Target, a B3/B4 tRNA-binding domain-containing protein from Actinomycetes: MPVIDDIAVDAAVTALRPDFAVLVMTAHGLANGPADDRSRGWLAEAAEAAVPPDDARIEAWRAAYRAFGAKPQRTRPSVDALVRRMPLPEINQVVDAYNAVSVRHGLPIGGEDLRRYTGPARLVRAAGDEPSEEALGEPEIGEVVWRDDTGVTCRRWNWRQCVRTRITEETVDALFLLERLEPLTIEGLRAAGDDLAGKLSEISPGVRIETRLVG

Starting minibinder: MTEDERAEKYKDAVMEVLGDVDSDEAQAKEIVRILKDPELSEKEKQQLVFHLVVITPEQLEKIKELLQ

Predicted structure:
Amino acid sequence: MPVIDDIAVDAAVTALRPDFAVLVMTAHGLANGPADDRSRGWLAEAAEAAVPPDDARIEAWRAAYRAFGAKPQRTRPSVDALVRRMPLPEINQVVDAYNAVSVRHGLPIGGEDLRRYTGPARLVRAAGDEPSEEALGEPEIGEVVWRDDTGVTCRRWNWRQCVRTRITEETVDALFLLERLEPLTIEGLRAAGDDLAGKLSEISPGVRIETRLVG
Amino acid sequence: MTEDERAEKYKDAVMEVLGDVDSDEAQAKEIVRILKDPELSEKEKQQLVFHLVVITPEQLEKIKELLQ
Repeated sequence: MPVIDDIAVDAAVTALRPDFAVLVMTAHGLANGPADDRSRGWLAEAAEAAVPPDDARIEAWRAAYRAFGAKPQRTRPSVDALVRRMPLPEINQVVDAYNAVSVRHGLPIGGEDLRRYTGPARLVRAAGDEPSEEALGEPEIGEVVWRDDTGVTCRRWNWRQCVRTRITEETVDALFLLERLEPLTIEGLRAAGDDLAGKLSEISPGVRIETRLVG
Repeated sequence: MTEDERAEKYKDAVMEVLGDVDSDEAQAKEIVRILKDPELSEKEKQQLVFHLVVITPEQLEKIKELLQ
């Protein structure tokens, strides 16, 4: 399993968006499960409190997509897609938690099952030949992707995650990537992280959470 | 109609419901496979489809109708 200190953002990505930061969070000892009254409550609250689709924080992500050659009207940043598709579906307690935090705070958040991960998570500009699941499709040259040693874990920065590392009801050890561009502040990013950590601790009282700010 | 022609027809139906936003042919083909898999529960189908594309429950039910 990768450790929190192994997560890396390549210099080519930093050159594209010098304002990018990611709050990396690991959670060990999750007791995930199907959606329940508590997680439904989080989604209901998020539906009332979500940032609007034209929020400056979301527009920053649309601009980042254009910068590496994506068309954000066709392949939306994750938080952009979520705020447009309310009410959010019930998936499982952990997924519902981070999607609720995502739309409330106006940032992309992805979750990865650490037991399905191989080697360190890395954010890179793709060479175009990276292994990728058939349904996910192959990255284009210069596309920003998350990857591990097996291959692409998320296309177009935060557009779509691969199936292999998805959070399931059986997930016990997870990695969360809370992704920030200005105008979301570092203080705002940490507040989103605190909100997520609180929800994860309610789901799983024995969970061990660590965070690291990269960028 | 051949198996390939049927699969293409179903893929096109999925893309019609989703439009050009948030999906492509590879995702549409996988959505068809998931929804046609008799070993998956309705809950599992929803979770897997949502992992591939952000859609509303209404859109999912429309797709299911078109694949019948």

All structures and binding changes here are computational predictions, and none has been confirmed by measurement.

## Variant 1: H51S

In helix 3, the binder's His51 hydrogen-bonds to the backbone of target Gln161 and Cys162 and also rests against Val163 and Arg166. What does H51S do?

Result: A large predicted loss, with no reliable binding pose. Serine is probably too small to cover this patch.

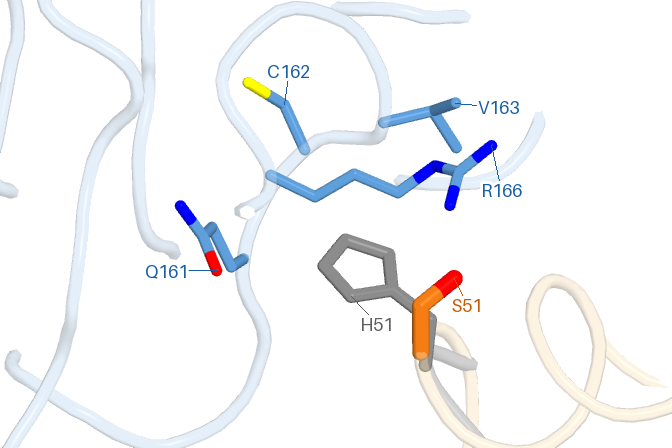
H51S near target Gln161, Cys162, Val163 and Arg166, with the old side chain gray, the new one orange and target residues blue. Each close-up shows one of several predicted models, with close polar atoms joined by dashes; some don't hold up in repeat predictions, and the text doesn't count them.

## Variant 2: A26V, F50H, Q59I

The binder's Ala26 grazes target Glu134 and Ala135, Phe50 lies against target Pro89 and Ile91, and Gln59 has no stable contact. How do these three mutations fare?

Result: The variant underperforms badly in silico and finds no convincing pose. Polar histidine may suit the hydrophobic patch poorly, though its effect is not isolated.

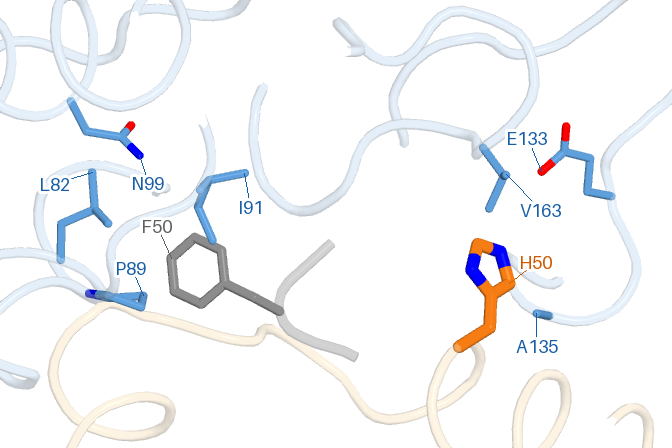
F50H overlaid on the earlier pose, near target Pro89 and Ile91.

## Variant 3: V54D

Binder loop residue Val54 nestles against target Ala81, Leu82 and Arg85. What happens with aspartate here?

Result: V54D is expected to reduce affinity, and the pose becomes uncertain. Burying a charge beside alanine and leucine likely costs more than the nearby arginine repays.

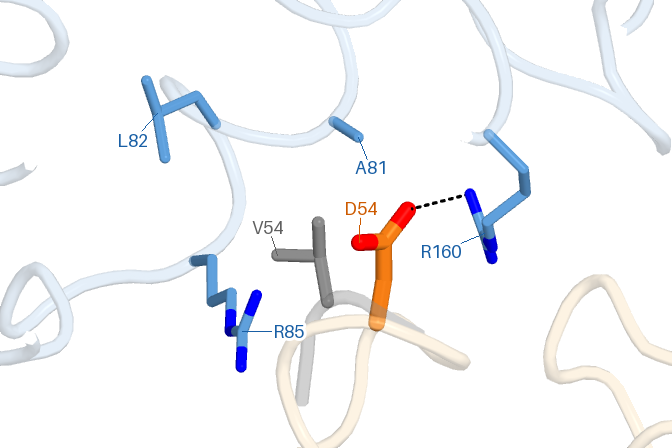
V54D beside target Ala81, Leu82 and Arg85.

## Variant 4: V53A

The binder's neighboring Val53 only brushes target Arg160. What follows from shortening it to alanine?

Result: A large predicted gain makes this the working design. Ala53 has no stable contact, but binder Val21 now meets target Arg74, while binder Asp22 and Asp24 engage target Arg160 through a backbone hydrogen bond and a salt bridge. Binder Gln27 leaves target Trp159, and binder Leu52 loses its bond to Arg160. The smaller side chain may let these loops settle around that arginine.

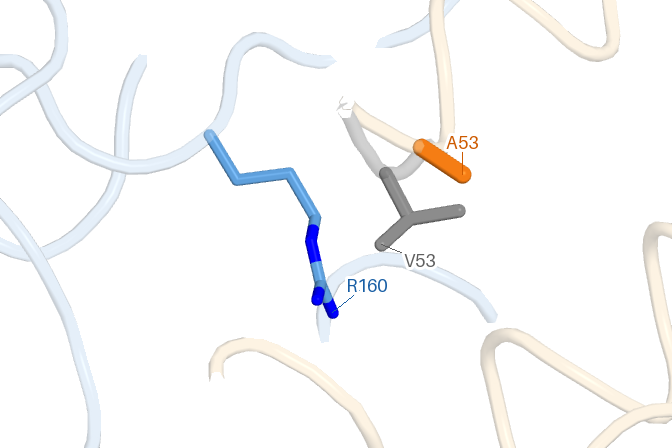
V53A beside target Arg160.

## Variant 5: D22N

Binder loop residue Asp22 hydrogen-bonds with target Arg74, Arg76, Trp159 and Arg160, largely through backbone atoms. How does its neutral counterpart compare?

Result: The modelled interface deteriorates sharply, leaving no dependable pose. A negative charge probably matters among these arginines.

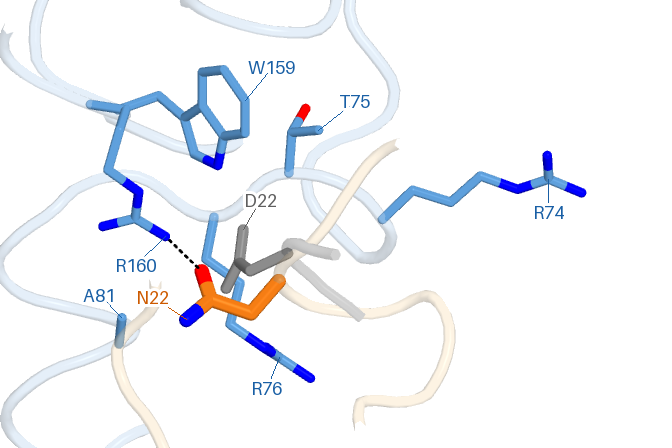
D22N among target Arg74, Arg76, Trp159 and Arg160.

## Variant 6: V54M

The binder's Val54 touches target Ala81, Leu82 and Arg85, and now forms a backbone hydrogen bond to Arg85. What does a longer hydrophobic side chain do?

Result: V54M is predicted to be very harmful. Methionine keeps those contacts and reaches target Ser78, but the binder shifts: its Val21 leaves target Arg74 and Arg76, and its Asp22 loses the Arg74 bond. The extra length seems to displace the neighboring loop.

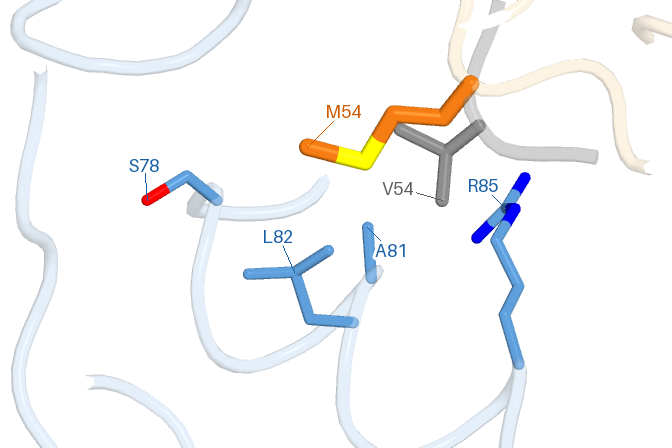
V54M against target Ser78, Ala81, Leu82 and Arg85.

## Variant 7: D37N, Q46K, T56S

Binder Asp37 and Gln46 have no lasting target contact in the working design, while Thr56 leans on target Arg85. What comes of mutating all three?

Result: Affinity is expected to fall steeply, and no clear pose emerges. The contacts do not reveal which mutation is responsible.

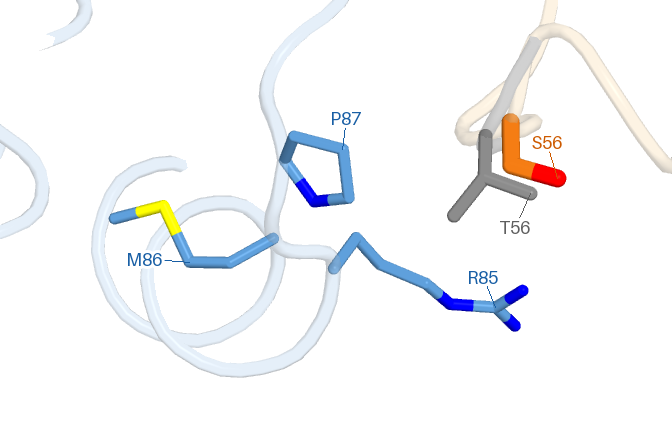
T56S overlaid on the earlier pose, near target Arg85.

## Variant 8: V21L

Binder loop residue Val21 sits against target Arg74 and Arg76. How does the larger leucine fare?

Result: V21L strongly underperforms in silico, without a trustworthy pose. Compact valine may fit better along the arginine side chains.

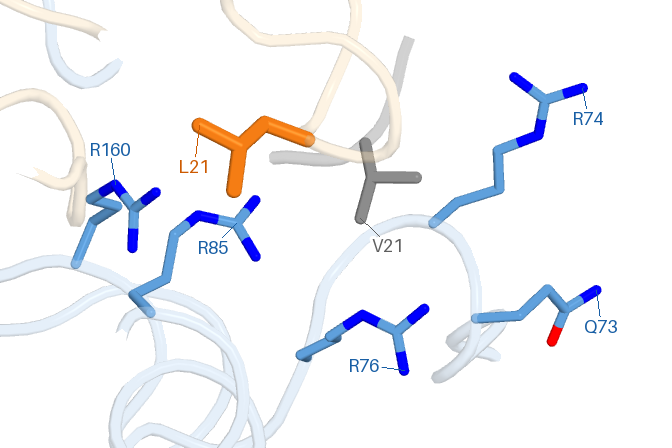
V21L near target Arg74 and Arg76.

## Variant 9: Q27L, H51T, T56S

Binder Gln27 touches target Arg160, His51 spans target Gln161 to Val163 and Arg166, and Thr56 meets target Arg85. What is the combined effect of these mutations?

Result: A large predicted loss. Leu27 stays on Arg160, but Thr51 keeps only Arg166 and Ser56 hardly reaches Arg85. Binder Leu52 regains its Arg160 bond, while binder Lys43 stops packing against target Glu169. Thinner packing may be the cause, but no single mutation can be blamed.

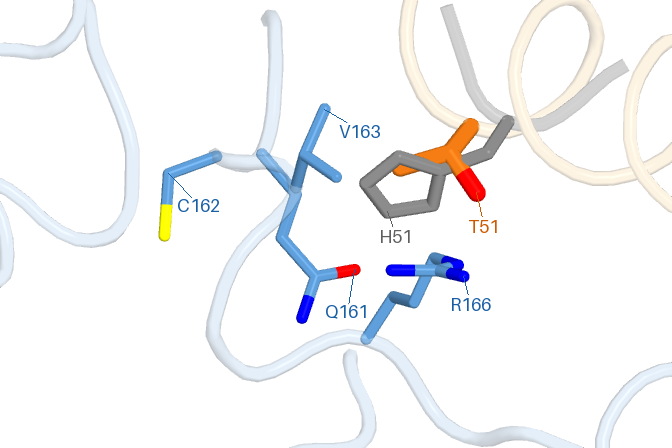
H51T near target Gln161, Cys162, Val163 and Arg166.

## Variant 10: D22L, V54E, Q59L

Binder Asp22 bonds with target Arg74, Arg76, Trp159 and Arg160. Val54 rests on target Ala81, Leu82 and Arg85, and binder Gln59 now hydrogen-bonds to Arg85. What happens when all three swap polarity?

Result: The modelled interface deteriorates severely, with no credible pose. Removing the charge at 22 and adding one at 54 both echo earlier losses, so either could contribute.

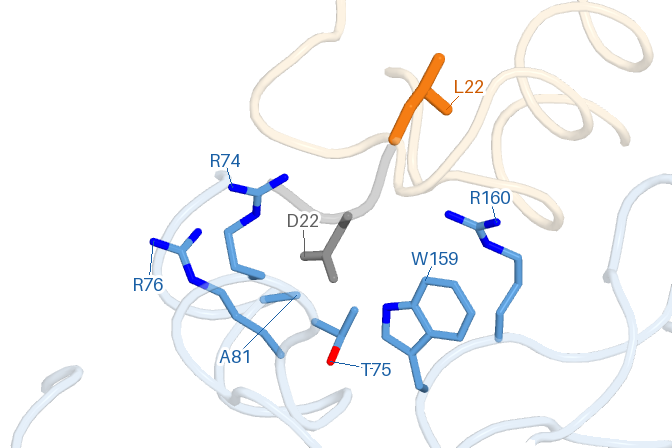
D22L overlaid on the earlier pose, among target Arg74, Arg76, Trp159 and Arg160.

## Variant 11: K43R, H51T, P57D

Binder Lys43 forms a salt bridge with target Glu169, His51 covers target Gln161 to Val163 and Arg166, and Pro57, in helix 4, touches target Pro89. How does this combination compare?

Result: It outperforms in silico and becomes the working design, carrying all three mutations forward with V53A. Arg43 keeps the salt bridge and reaches target Pro34, Thr51 rests on Val163, and Asp57 stays against Pro89. Binder Gln46, Gln47 and Leu52 gain contacts with target Glu90, Asn92 and Ala135, respectively. Helix 3 may be seating better, though the credit cannot be divided. Since H51T also appeared in variant 9, its value may depend on context.

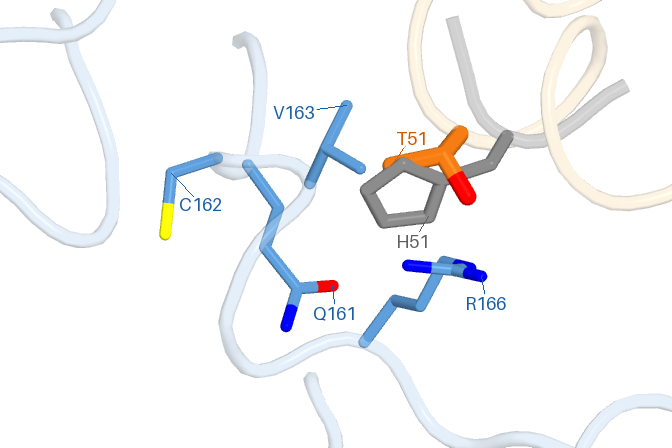
H51T beside target Gln161, Cys162, Val163 and Arg166.

## Variant 12: R43E, F50Y, L52Y

In helix 3, binder Arg43 contacts target Pro34 and Glu169, Phe50 covers target Pro89 and Ile91, and Leu52 touches target Ala135, Arg160 and Val163. What do a charge reversal and two tyrosines bring?

Result: The set is predicted to be highly harmful, and the pose is unresolved. Glu43 could repel Glu169, and the tyrosines could crowd their hydrophobic sites.

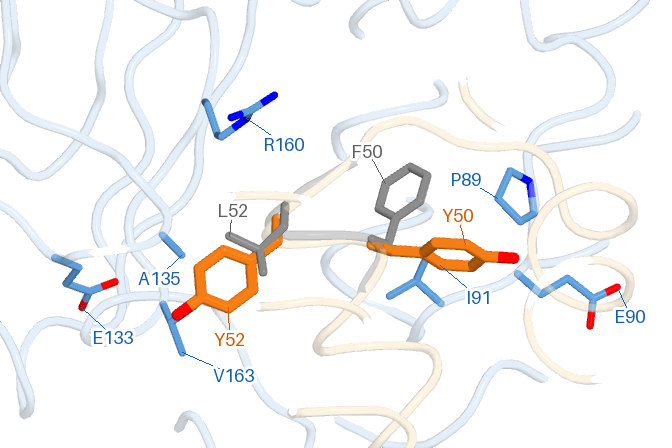
F50Y and L52Y overlaid on the earlier pose, near target Pro89, Ile91, Ala135 and Val163.

## Variant 13: M15K, D22N, I55P

Binder Met15 has no regular target contact, Asp22 engages target Arg74 to Arg76, Trp159 and Arg160, and Ile55 skims target Arg85 and Pro89. What do these mutations do together?

Result: They are expected to reduce affinity greatly. Lys15 remains unengaged and Pro55 gains a backbone bond to Arg85, but the pose moves and Asn22 disengages. Binder Val21 loses target Arg76, and binder Asp24 and Gln27 lose Arg160. The missing charge and proline's rigidity may both unsettle the loops.

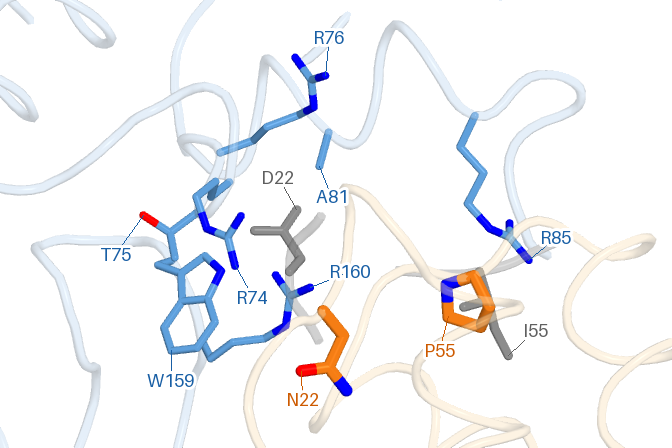
D22N and I55P near target Arg74, Arg76, Arg85 and Arg160.

## Variant 14: F50N

The binder's Phe50 lays its ring against target Pro89 and Ile91. How does asparagine compare?

Result: A large predicted loss, with no well-defined pose. This lone mutation suggests that the patch needs a sizeable nonpolar partner.

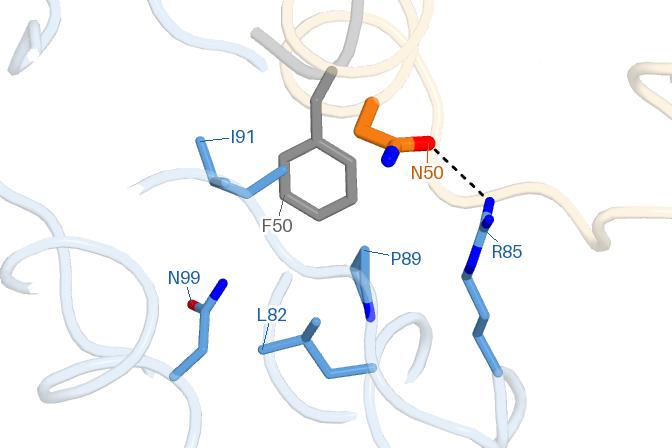
F50N near target Pro89 and Ile91.

## Variant 15: V21L, V54M, T56S

Binder Val21 meets target Arg74 and Arg76, Val54 meets target Ala81, Leu82 and Arg85, and Thr56 also meets Arg85. What do three conservative mutations add up to?

Result: The variant underperforms by a wide margin in silico. Leu21 and Ser56 make only glancing contact, and Met54 favors target Ser78 and Leu82. Binder Asp22 gains packing on Arg74 but loses its bonds to target Arg76 and Arg160, and binder Asp24 loses its salt bridge. Side-chain shape appears to matter even when the chemistry is similar.

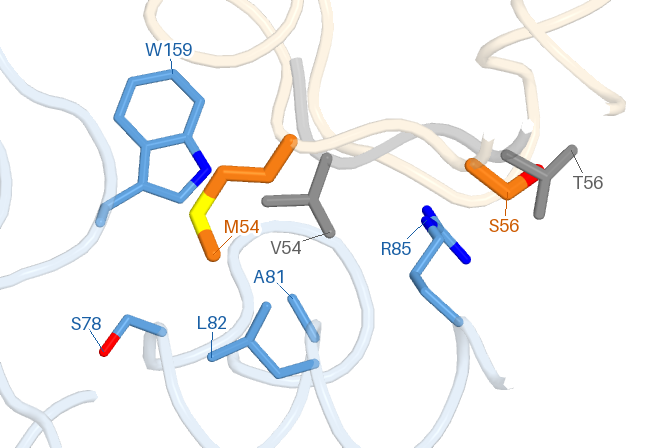
V54M and T56S near target Ser78, Ala81, Leu82 and Arg85.

## Variant 16: V54M

Binder Val54 still rests on target Ala81, Leu82 and Arg85. What does methionine alone do in the current working design?

Result: The modelled interface deteriorates. Met54 packs against target Ser78, Leu82 and Arg160, and binder Ala53 gains a backbone bond to Arg160. However, binder Asp24 and Gln27 lose that arginine, and binder Val21 leaves target Arg76. Again, the added length seems to disrupt neighboring contacts.

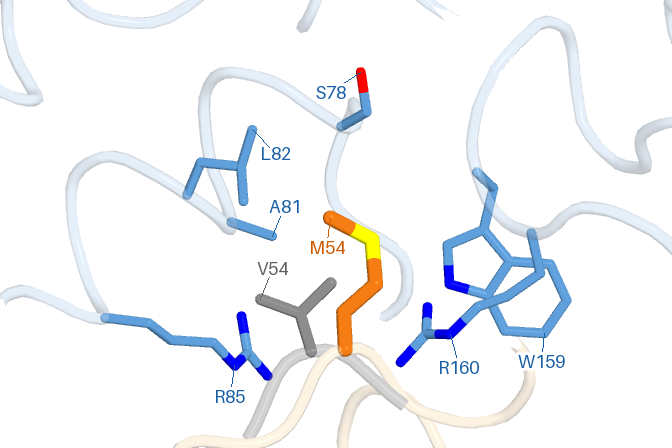
V54M near target Ser78, Leu82, Arg85 and Arg160.

## Variant 17: D22N

Binder Asp22 touches target Thr75 and bonds with target Arg74, Arg76, Trp159 and Arg160. How does asparagine alone fare in this background?

Result: D22N is predicted to be harmful. Asn22 keeps the bonds to Arg74, Trp159 and Arg160 but loses Thr75 and the Arg76 backbone. Its neutral amide is probably a poorer hydrogen-bond acceptor than the carboxylate.

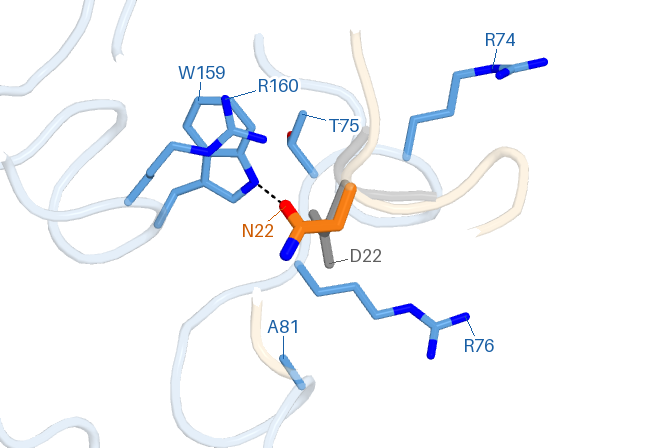
D22N among target Arg74, Thr75, Arg76, Trp159 and Arg160.

## What the target wants

Variant 11 is the best design overall. With K43R, H51T, V53A and P57D, it far outperforms the start in silico and has a confidently modelled interface.

Final sequence: MTEDERAEKYKDAVMEVLGDVDSDEAQAKEIVRILKDPELSEREKQQLVFTLAVITDEQLEKIKELLQ

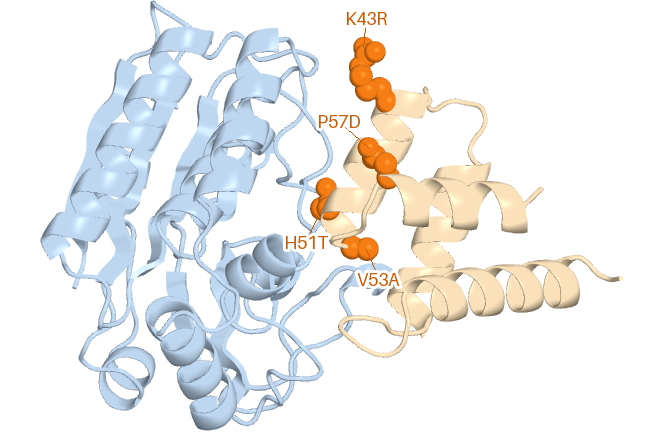
The final complex, with the target pale blue, the binder pale orange and the mutated side chains as orange spheres.

The predictions favor a compact, acidic binder loop facing target Arg74, Arg76 and Arg160: valine at 21, aspartate at 22 and a salt bridge from Asp24. In the other contact loop, they favor small alanine at 53 and valine at 54, against target Ala81, Leu82 and Arg85.

Along binder helix 3, they favor nonpolar Phe50 on target Pro89 and Ile91, Leu52 on target Ala135 and Val163, and hydrogen bonds from Gln46 and Gln47 to target Glu90 through Asn92. A positive side chain at 43 complements target Glu169. Arg43, Thr51 and Asp57 are supported only as a set.

The computed losses argue against neutralizing binder position 22, enlarging 21, placing a long or acidic side chain at 54, or putting a small polar one at 50. Serine at 51 is also disfavored, and an added local contact is a poor trade when it disturbs the loop around the target's arginines.